# Tuning a nanobody against a DUF559 protein

The target is a DUF559 domain-containing protein from Pyramidobacter.

Target sequence: MLKNDFAKSISKNTDESFELEFAFAAPERRWRADIAFPRVKVAVEIDGGTWTLGRHNRPGSVLKDMEKGNGYATRGWLVFHAPWEWIEDGEKVSELKEAVCKAIEKRQIEIFYGLGR

Starting nanobody, numbered sequentially along the chain: QVQLVESGGGSVQAGGSLRLSCAASGYTSNIKDLGWFRQAPGKEREGVAALLLRRGATYYADSVKGRFTVSLDNAKNTVYLQMNSLKPEDTALYYCAATYSSEGSDYGREYDDYWGQGTQVTVSA

This is the structural model for those sequences.
Amino acid sequence: MLKNDFAKSISKNTDESFELEFAFAAPERRWRADIAFPRVKVAVEIDGGTWTLGRHNRPGSVLKDMEKGNGYATRGWLVFHAPWEWIEDGEKVSELKEAVCKAIEKRQIEIFYGLGR
Amino acid sequence: QVQLVESGGGSVQAGGSLRLSCAASGYTSNIKDLGWFRQAPGKEREGVAALLLRRGATYYADSVKGRFTVSLDNAKNTVYLQMNSLKPEDTALYYCAATYSSEGSDYGREYDDYWGQGTQVTVSA
């Protein structure tokens, strides 16, 4: 599975465990992150479609996306969004992996320095 | 499971240098992060320098950046803190700390922290 392979690559490069379909807002809401690194609160949402199949063609789903986005924000998550086409593009997937790894790294140092308190 | 032992502390005049060592022993293969903290009397312990081992990234507190350097001798499982241009405000008990992942899975890792007992650094004016 492309999501699993992508997440495993990041996990190996950062030593952070991941979960697929992670319930980041339980029990208050049933929202799930496609890929989550819960200790560092980094998530990756991978869209399954283009504009013709995506949420931008349906106003109700756009509003639900905004609510979910605010749900992440109020819970301290960093969220990356990518279309699945990027996951299949060698250059785009490499750029995305590096960006996510750097976000994880920044959170890792924040956690590490927090041990002192 | 993991023991951290600091050494190299002492007294030095302002402007001087010291090198601290932190030797890691025990089940060291799952150490993911290593670094240095310090605590002056009456203050909270603060992070000084960190080495995130997987990616080799180093980080420094703003107060020591450019003066302190963290490095690793992989063969000896020893992390060093080279402290140059020391100031009286660097006076503190310096601790080595490590983050350890006891389960090497992509899923459900457990993370623990280990601490050394500290080594005193005293910088006189």

All structures and binding effects here are inferred by computation, not observed in experiments.

## Step 1: Ala97→Ile

With Ala97→Ile in its CDR3 loop, the binder is predicted to bind better. Alanine only grazes Phe112 on a target helix, whereas isoleucine packs against the ring, probably burying more hydrophobic surface. Binder Thr99 also settles against that ring, though binder Asp33 leaves it. Ile97 is carried forward.

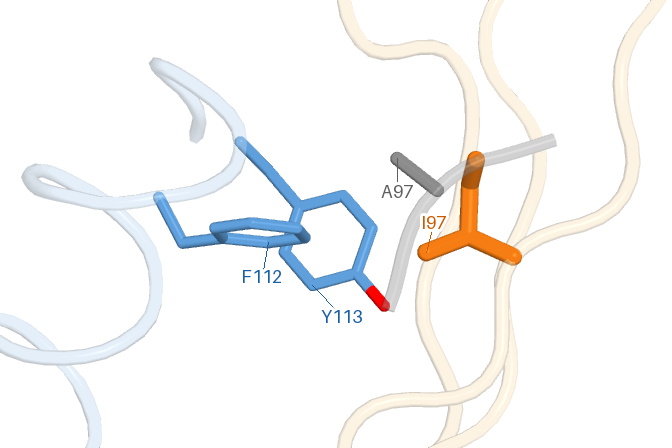
Ala97→Ile beside target Phe112 and Tyr113, with the old side chain gray, the new one orange and target residues blue. The close-ups each come from a single predicted structure, whose polar contacts are dashed; a bond that most other predictions lack is treated as absent in the text.

## Step 2: Arg54→Lys, Ile97→Ala, Arg109→Tyr

If Arg54→Lys, Ile97→Ala and Arg109→Tyr go ahead, the variant is expected to roughly match the best design so far. In CDR2, lysine preserves arginine's salt bridge to target Asp15. In CDR3, tyrosine gives up its predecessor's bridge to Asp15 but still lies along that target loop, while alanine loosens the contact with target Phe112. Gains and losses may cancel, and nothing is kept.

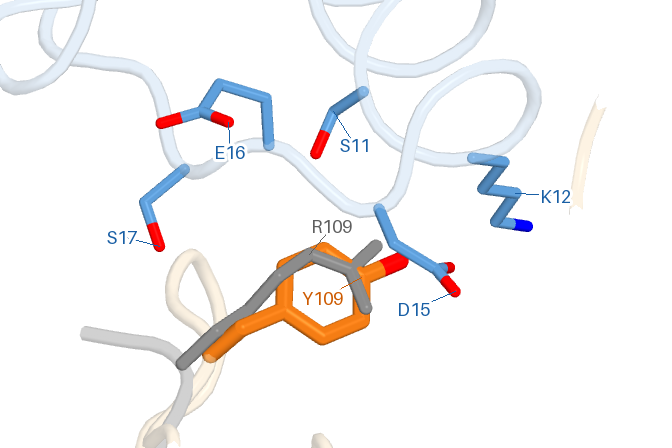
Arg109→Tyr beside target Ser11, Asp15, Glu16 and Ser17.

## Step 3: Lys32→Ser, Ala50→Val, Tyr59→Trp

The model says Lys32→Ser, Ala50→Val and Tyr59→Trp weaken the interface. Serine in CDR1 still touches target Asp15, valine in CDR2 still meets target Tyr113, and tryptophan spreads from target Ile109 onto Tyr113 and Gly114. However, binder Thr99 loses target Phe112. The added bulk may disturb the fit, so the set is dropped.

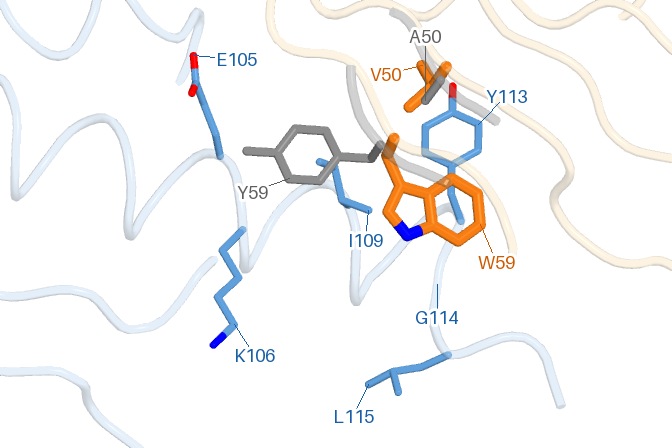
Tyr59→Trp and Ala50→Val near target Ile109, Tyr113 and Gly114.

## Step 4: Arg54→Gln, Arg55→Lys, Ser101→Asp

The variant with Arg54→Gln, Arg55→Lys and Ser101→Asp is predicted to bind far more loosely than the best design so far. No reliable complex emerges. Binder Arg54 had paired with target Asp15, and binder Arg55 with target Glu98 and Glu105. Removing a positive charge and adding a negative one near Asp15 could both hurt.

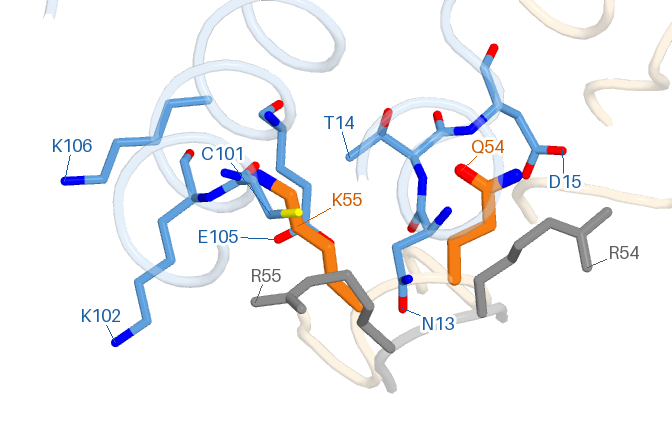
Arg55→Lys and Arg54→Gln, overlaid on the earlier pose, near target Asn13, Asp15 and Glu105.

## Step 5: Ser101→His, Arg109→Asn, Tyr111→Asp

With Ser101→His, Arg109→Asn and Tyr111→Asp in CDR3, predicted binding is much worse. Histidine packs against target Asp15, but asparagine cannot reproduce arginine's hold on the target from Ser11 to Ser17. Aspartate loses tyrosine's hydrogen bonds to the backbone of target Asp15 and Ser17. Short side chains apparently leave this loop uncovered.

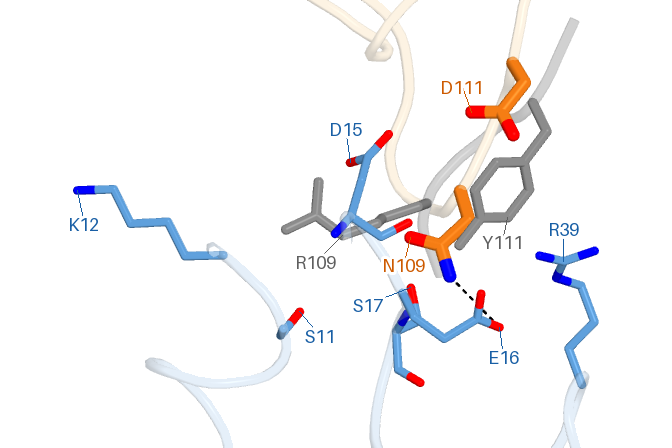
Arg109→Asn and Tyr111→Asp near target Ser11, Asp15, Ser17 and Arg39.

## Step 6: Arg54→Leu, Ser101→Lys, Asp113→Arg

If Arg54→Leu, Ser101→Lys and Asp113→Arg go ahead, the best design so far is expected to remain the better binder. Leucine touches target Asn13 but cannot salt-bridge to Asp15 or hydrogen-bond to the Lys12 backbone. The new lysine takes over the bridge, and the new arginine rests on target Phe112 as aspartate did. Relocating the charge does not seem to compensate.

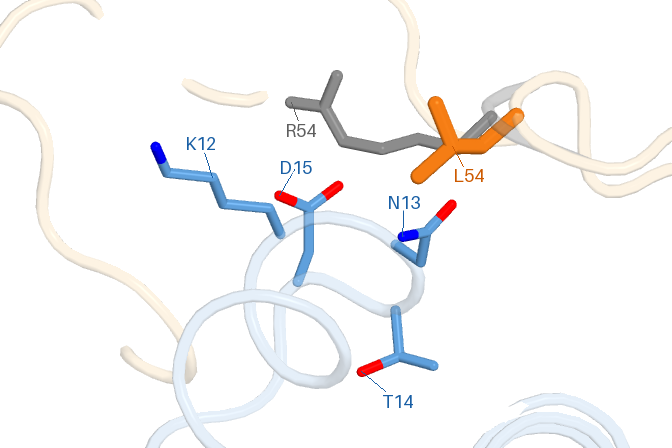
Arg54→Leu beside target Lys12, Asn13 and Asp15.

## Step 7: Arg54→Tyr

The model says Arg54→Tyr greatly weakens the interface. The variant cannot be placed on the target with confidence, and this time one substitution is responsible. A neutral ring probably cannot replace a flexible, positive side chain reaching target Asp15, which fits lysine's tolerance in step 2.

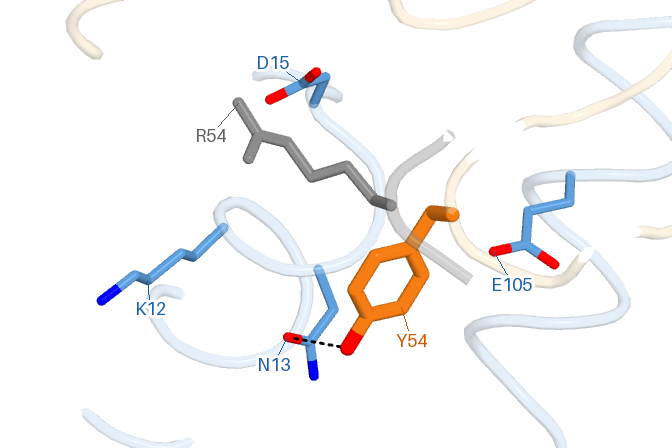
Arg54→Tyr near target Lys12, Asn13, Asp15 and Glu105.

## Step 8: Gly35→Asp, Tyr59→Ser, Tyr111→Phe

The variant with Gly35→Asp, Tyr59→Ser and Tyr111→Phe is predicted to bind far more loosely. Without a trustworthy pose, only the old contacts offer clues. Aspartate adds charge near target Tyr113, serine removes a ring from target Ile109, and phenylalanine lacks the hydroxyl that bonded to the target's loop backbone. Any could contribute.

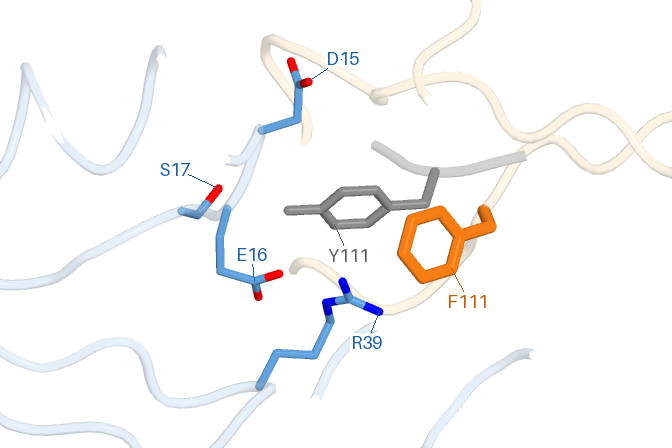
Tyr111→Phe, overlaid on the earlier pose, near target Asp15, Ser17 and Arg39.

## Step 9: Thr99→Leu

With Thr99→Leu in CDR3, the binder is expected to bind much worse. Threonine packs against target Phe112, while the leucine variant finds no dependable pose. Although a hydrophobic residue helped at binder position 97, this neighboring spot may have no room for a longer side chain.

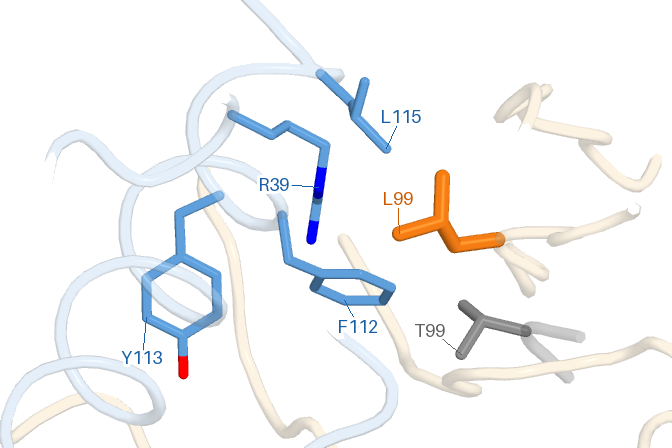
Thr99→Leu near target Arg39, Phe112, Tyr113 and Leu115.

## Step 10: Asp33→Met

If Asp33→Met goes ahead in CDR1, the best design so far is predicted to stay far ahead. Aspartate hydrogen-bonds to target Tyr113. Methionine instead touches target Gln108, Ile109 and Phe112, while binder Ala50 and Thr99 lose their aromatic partners. The new packing seems a poor exchange for a well-placed polar bond.

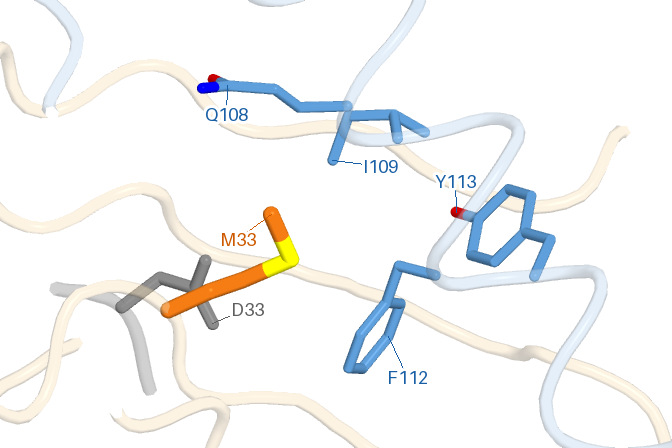
Asp33→Met among target Gln108, Ile109, Phe112 and Tyr113.

## Step 11: Ala50→Ser, Ile97→Phe, Arg109→Phe

The model says Ala50→Ser, Ile97→Phe and Arg109→Phe sharply weaken the interface. Serine stays against target Tyr113. Binder Phe97 meets Tyr113 instead of target Phe112, which also loses binder Phe37 and Thr99. Binder Phe109 covers the target loop but cannot salt-bridge to Asp15. Disrupted packing around Phe112 is one possible cause.

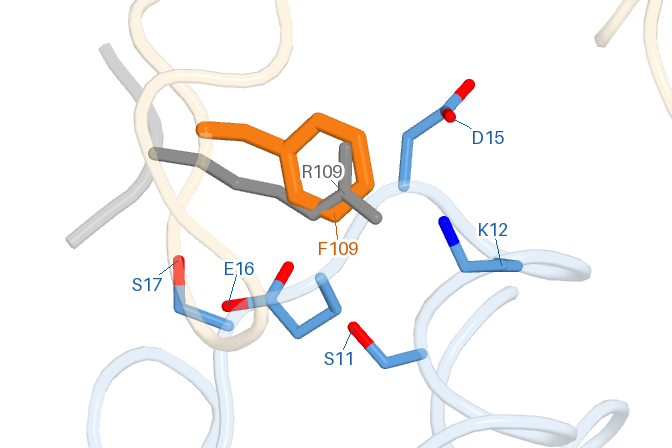
Arg109→Phe beside target Ser11, Asp15, Glu16 and Ser17.

## Step 12: Ala50→Ser

The variant with Ala50→Ser alone is predicted to bind far more loosely. This substitution could therefore account for step 11. Serine touches target Tyr113 as alanine does, and its hydroxyl may be costly to bury. Binder Asp106 also releases target Ser11 and Phe18, but the contacts do not clearly explain so large an effect.

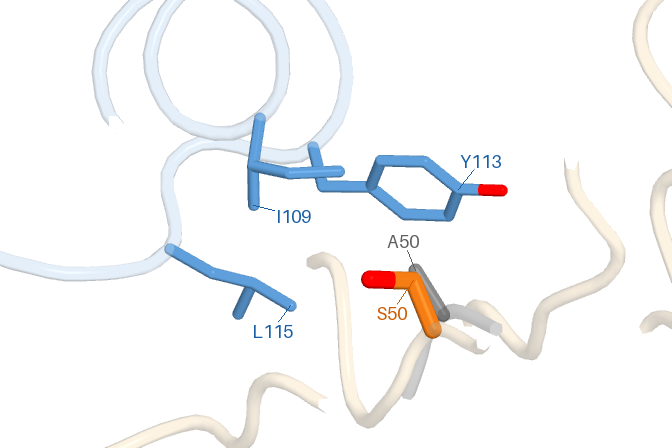
Ala50→Ser near target Ile109, Tyr113 and Leu115.

## Step 13: Ala57→Asn, Tyr107→Gly, Arg109→Tyr

With Ala57→Asn, Tyr107→Gly and Arg109→Tyr in place, predicted binding improves. In CDR2, asparagine hydrogen-bonds to target Glu105, which alanine hardly reached. Glycine surrenders tyrosine's contacts with target Asn4 and Phe18. Binder Tyr109 lies on target Asp15 and Glu16, and binder Tyr111 gains a hydrogen bond to Glu16. The new polar bonds may outweigh the losses, though no substitution can claim sole credit. All three are carried forward.

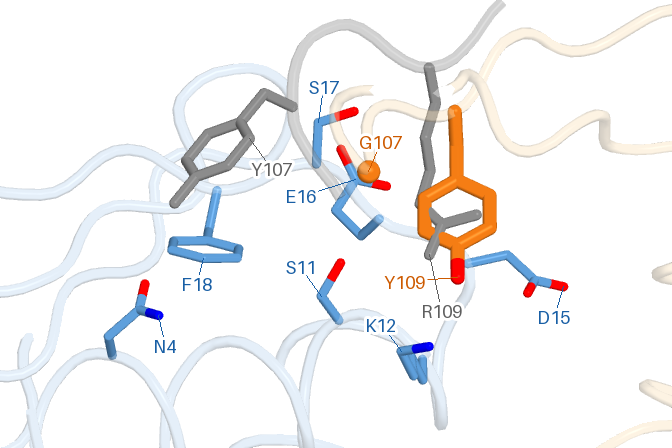
Arg109→Tyr and Tyr107→Gly near target Asn4, Asp15, Glu16 and Phe18.

## Step 14: Arg55→Thr, Asp106→Glu, Gly108→Gln

If Arg55→Thr, Asp106→Glu and Gly108→Gln go ahead, the variant is expected to outperform the best design so far. Threonine trades arginine's salt bridges to target Glu98 and Glu105 for a hydrogen bond to Glu105. In CDR3, glutamate reaches target Lys8 to form a salt bridge, where the shorter aspartate had no lasting partner. Glutamine and the backbone of binder Gly107 both hydrogen-bond to the backbone of target Phe18, plausibly anchoring CDR3. The set is carried forward.

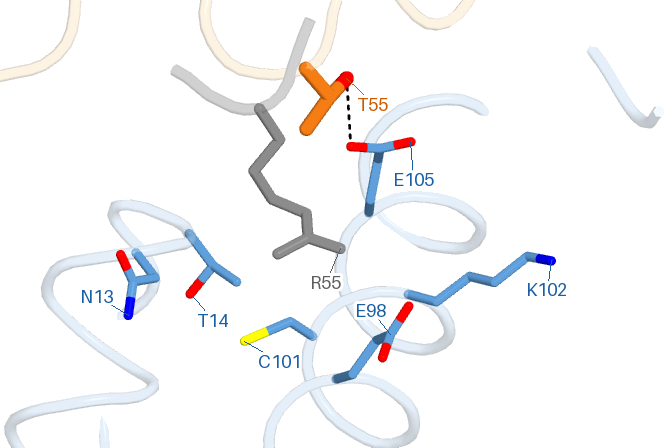
Arg55→Thr near target Asn13, Glu98 and Glu105.

## Step 15: Ala50→Phe, Ser101→Arg, Glu103→Trp

The model says Ala50→Phe, Ser101→Arg and Glu103→Trp severely weaken the interface. Phenylalanine extends from target Tyr113 to Ile109 and Phe112, arginine salt-bridges to target Asp15, and tryptophan, like glutamate, finds no stable partner. The binder shifts, and its Asp33 and Gly47 lose their hydrogen bonds to target Tyr113. The large ring may be acting as a wedge.

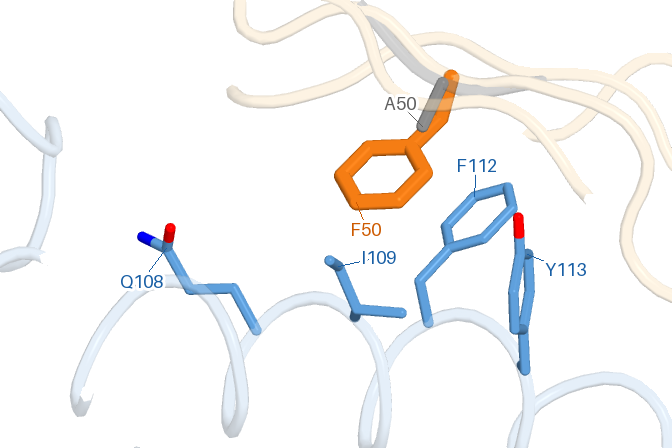
Ala50→Phe, with the old binder overlaid on the new pose, near target Ile109, Phe112 and Tyr113.

## Step 16: Lys32→Gln, Leu52→Ala, Arg54→Lys

The variant with Lys32→Gln, Leu52→Ala and Arg54→Lys is predicted to be on par with the best design so far. Glutamine gains a hydrogen bond to the backbone of target Thr14. In CDR2, alanine gives up target Ile109, which binder Ala50 now touches. Lysine again preserves the bridge to target Asp15, suggesting that charge matters more here than arginine's shape. Nothing is kept.

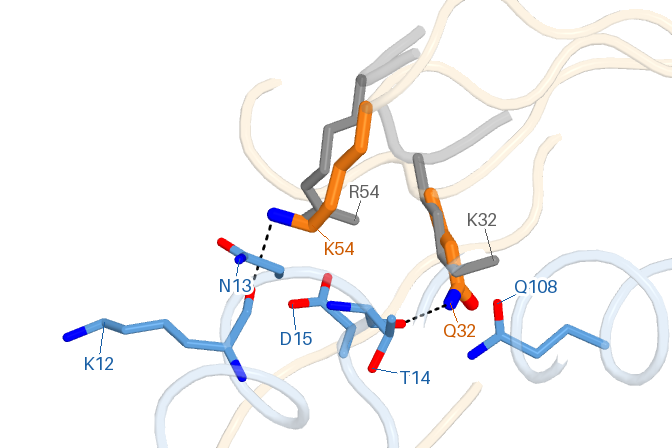
Arg54→Lys and Lys32→Gln near target Lys12, Thr14 and Asp15.

## Step 17: Leu52→Lys, Tyr59→Trp, Tyr111→Ile

With Leu52→Lys, Tyr59→Trp and Tyr111→Ile in place, the binder is expected to bind worse. Lysine adds a hydrogen bond to target Gln108. But tryptophan loses tyrosine's bond to target Glu105, and isoleucine loses those to target Asp15 and Glu16. Binder Lys32 also replaces Arg54 as Asp15's partner. The missing tyrosine hydroxyls are a plausible cause.

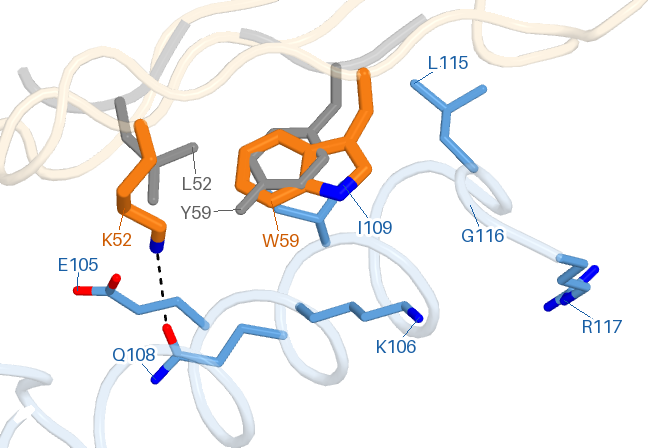
Tyr59→Trp and Leu52→Lys near target Glu105, Gln108, Ile109 and Leu115.

## Step 18: Asp33→Gly, Tyr109→His, Tyr111→Ser

If Asp33→Gly, Tyr109→His and Tyr111→Ser go ahead, the best design so far is predicted to remain much the stronger. Glycine bonds to target Tyr113 only through its backbone. Histidine adds hydrogen bonds to target Ser11, but serine scarcely reaches target Asp15 and Arg39, which tyrosine engaged. Shortening binder positions 33 and 111 may loosen both parts of the site.

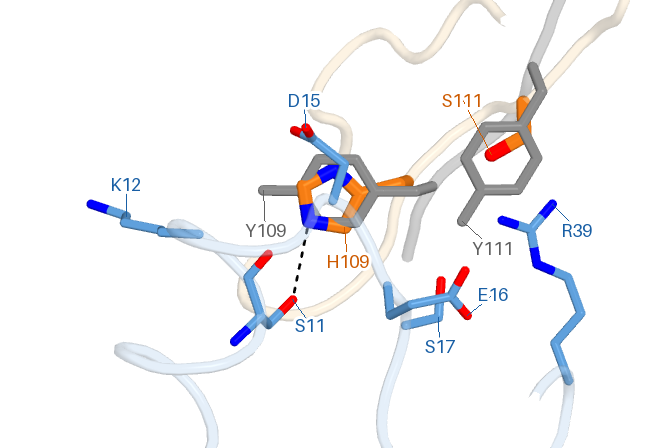
Tyr109→His and Tyr111→Ser near target Ser11, Asp15, Glu16 and Arg39.

## What this target wants from a binder

The best design overall comes from step 14 and combines the substitutions of steps 1, 13 and 14. It has a confidently modelled interface and is predicted to bind far better than the starting nanobody.

Final sequence: QVQLVESGGGSVQAGGSLRLSCAASGYTSNIKDLGWFRQAPGKEREGVAALLLRTGNTYYADSVKGRFTVSLDNAKNTVYLQMNSLKPEDTALYYCIATYSSEGSEGQYEYDDYWGQGTQVTVSA

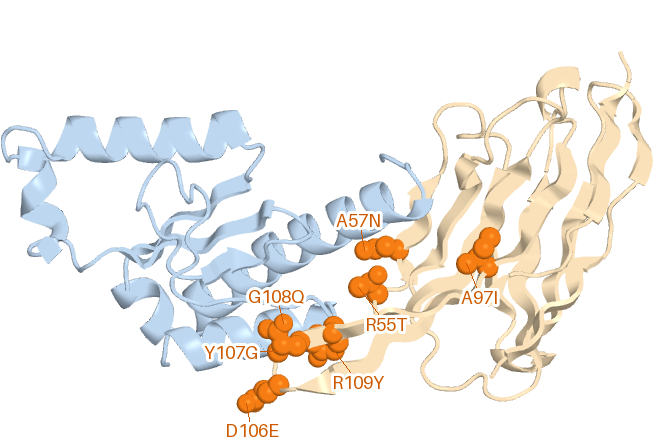
The final complex, with the target pale blue, the binder pale orange and side chains that differ from the start as orange spheres.

Around target Phe112 and Tyr113, the predictions favor a snug fit from binder Phe37, Ala50, Ile97 and Thr99, with binder Asp33 supplying a hydrogen bond. Position 50 appears to need a tiny, nonpolar side chain. At target Glu105, they favor neutral hydrogen-bond donors: binder Thr55, Asn57 and Tyr59.

Along the target's Asp15 to Phe18 loop, they favor a long, positive side chain at binder position 54, either arginine or lysine, and tyrosine at 111. Binder Glu106, Gly107, Gln108 and Tyr109 complete the hold on this loop and target Lys8, although their benefits appear only in combinations.

The predictions most clearly disfavor methionine at binder position 33, serine at 50, tyrosine at 54 and leucine at 99, each very costly alone. Every variant replacing binder Tyr59 or Tyr111 also fares worse, though always alongside other substitutions. Extra bulk seems to pay only where it leaves the existing packing and polar bonds largely intact.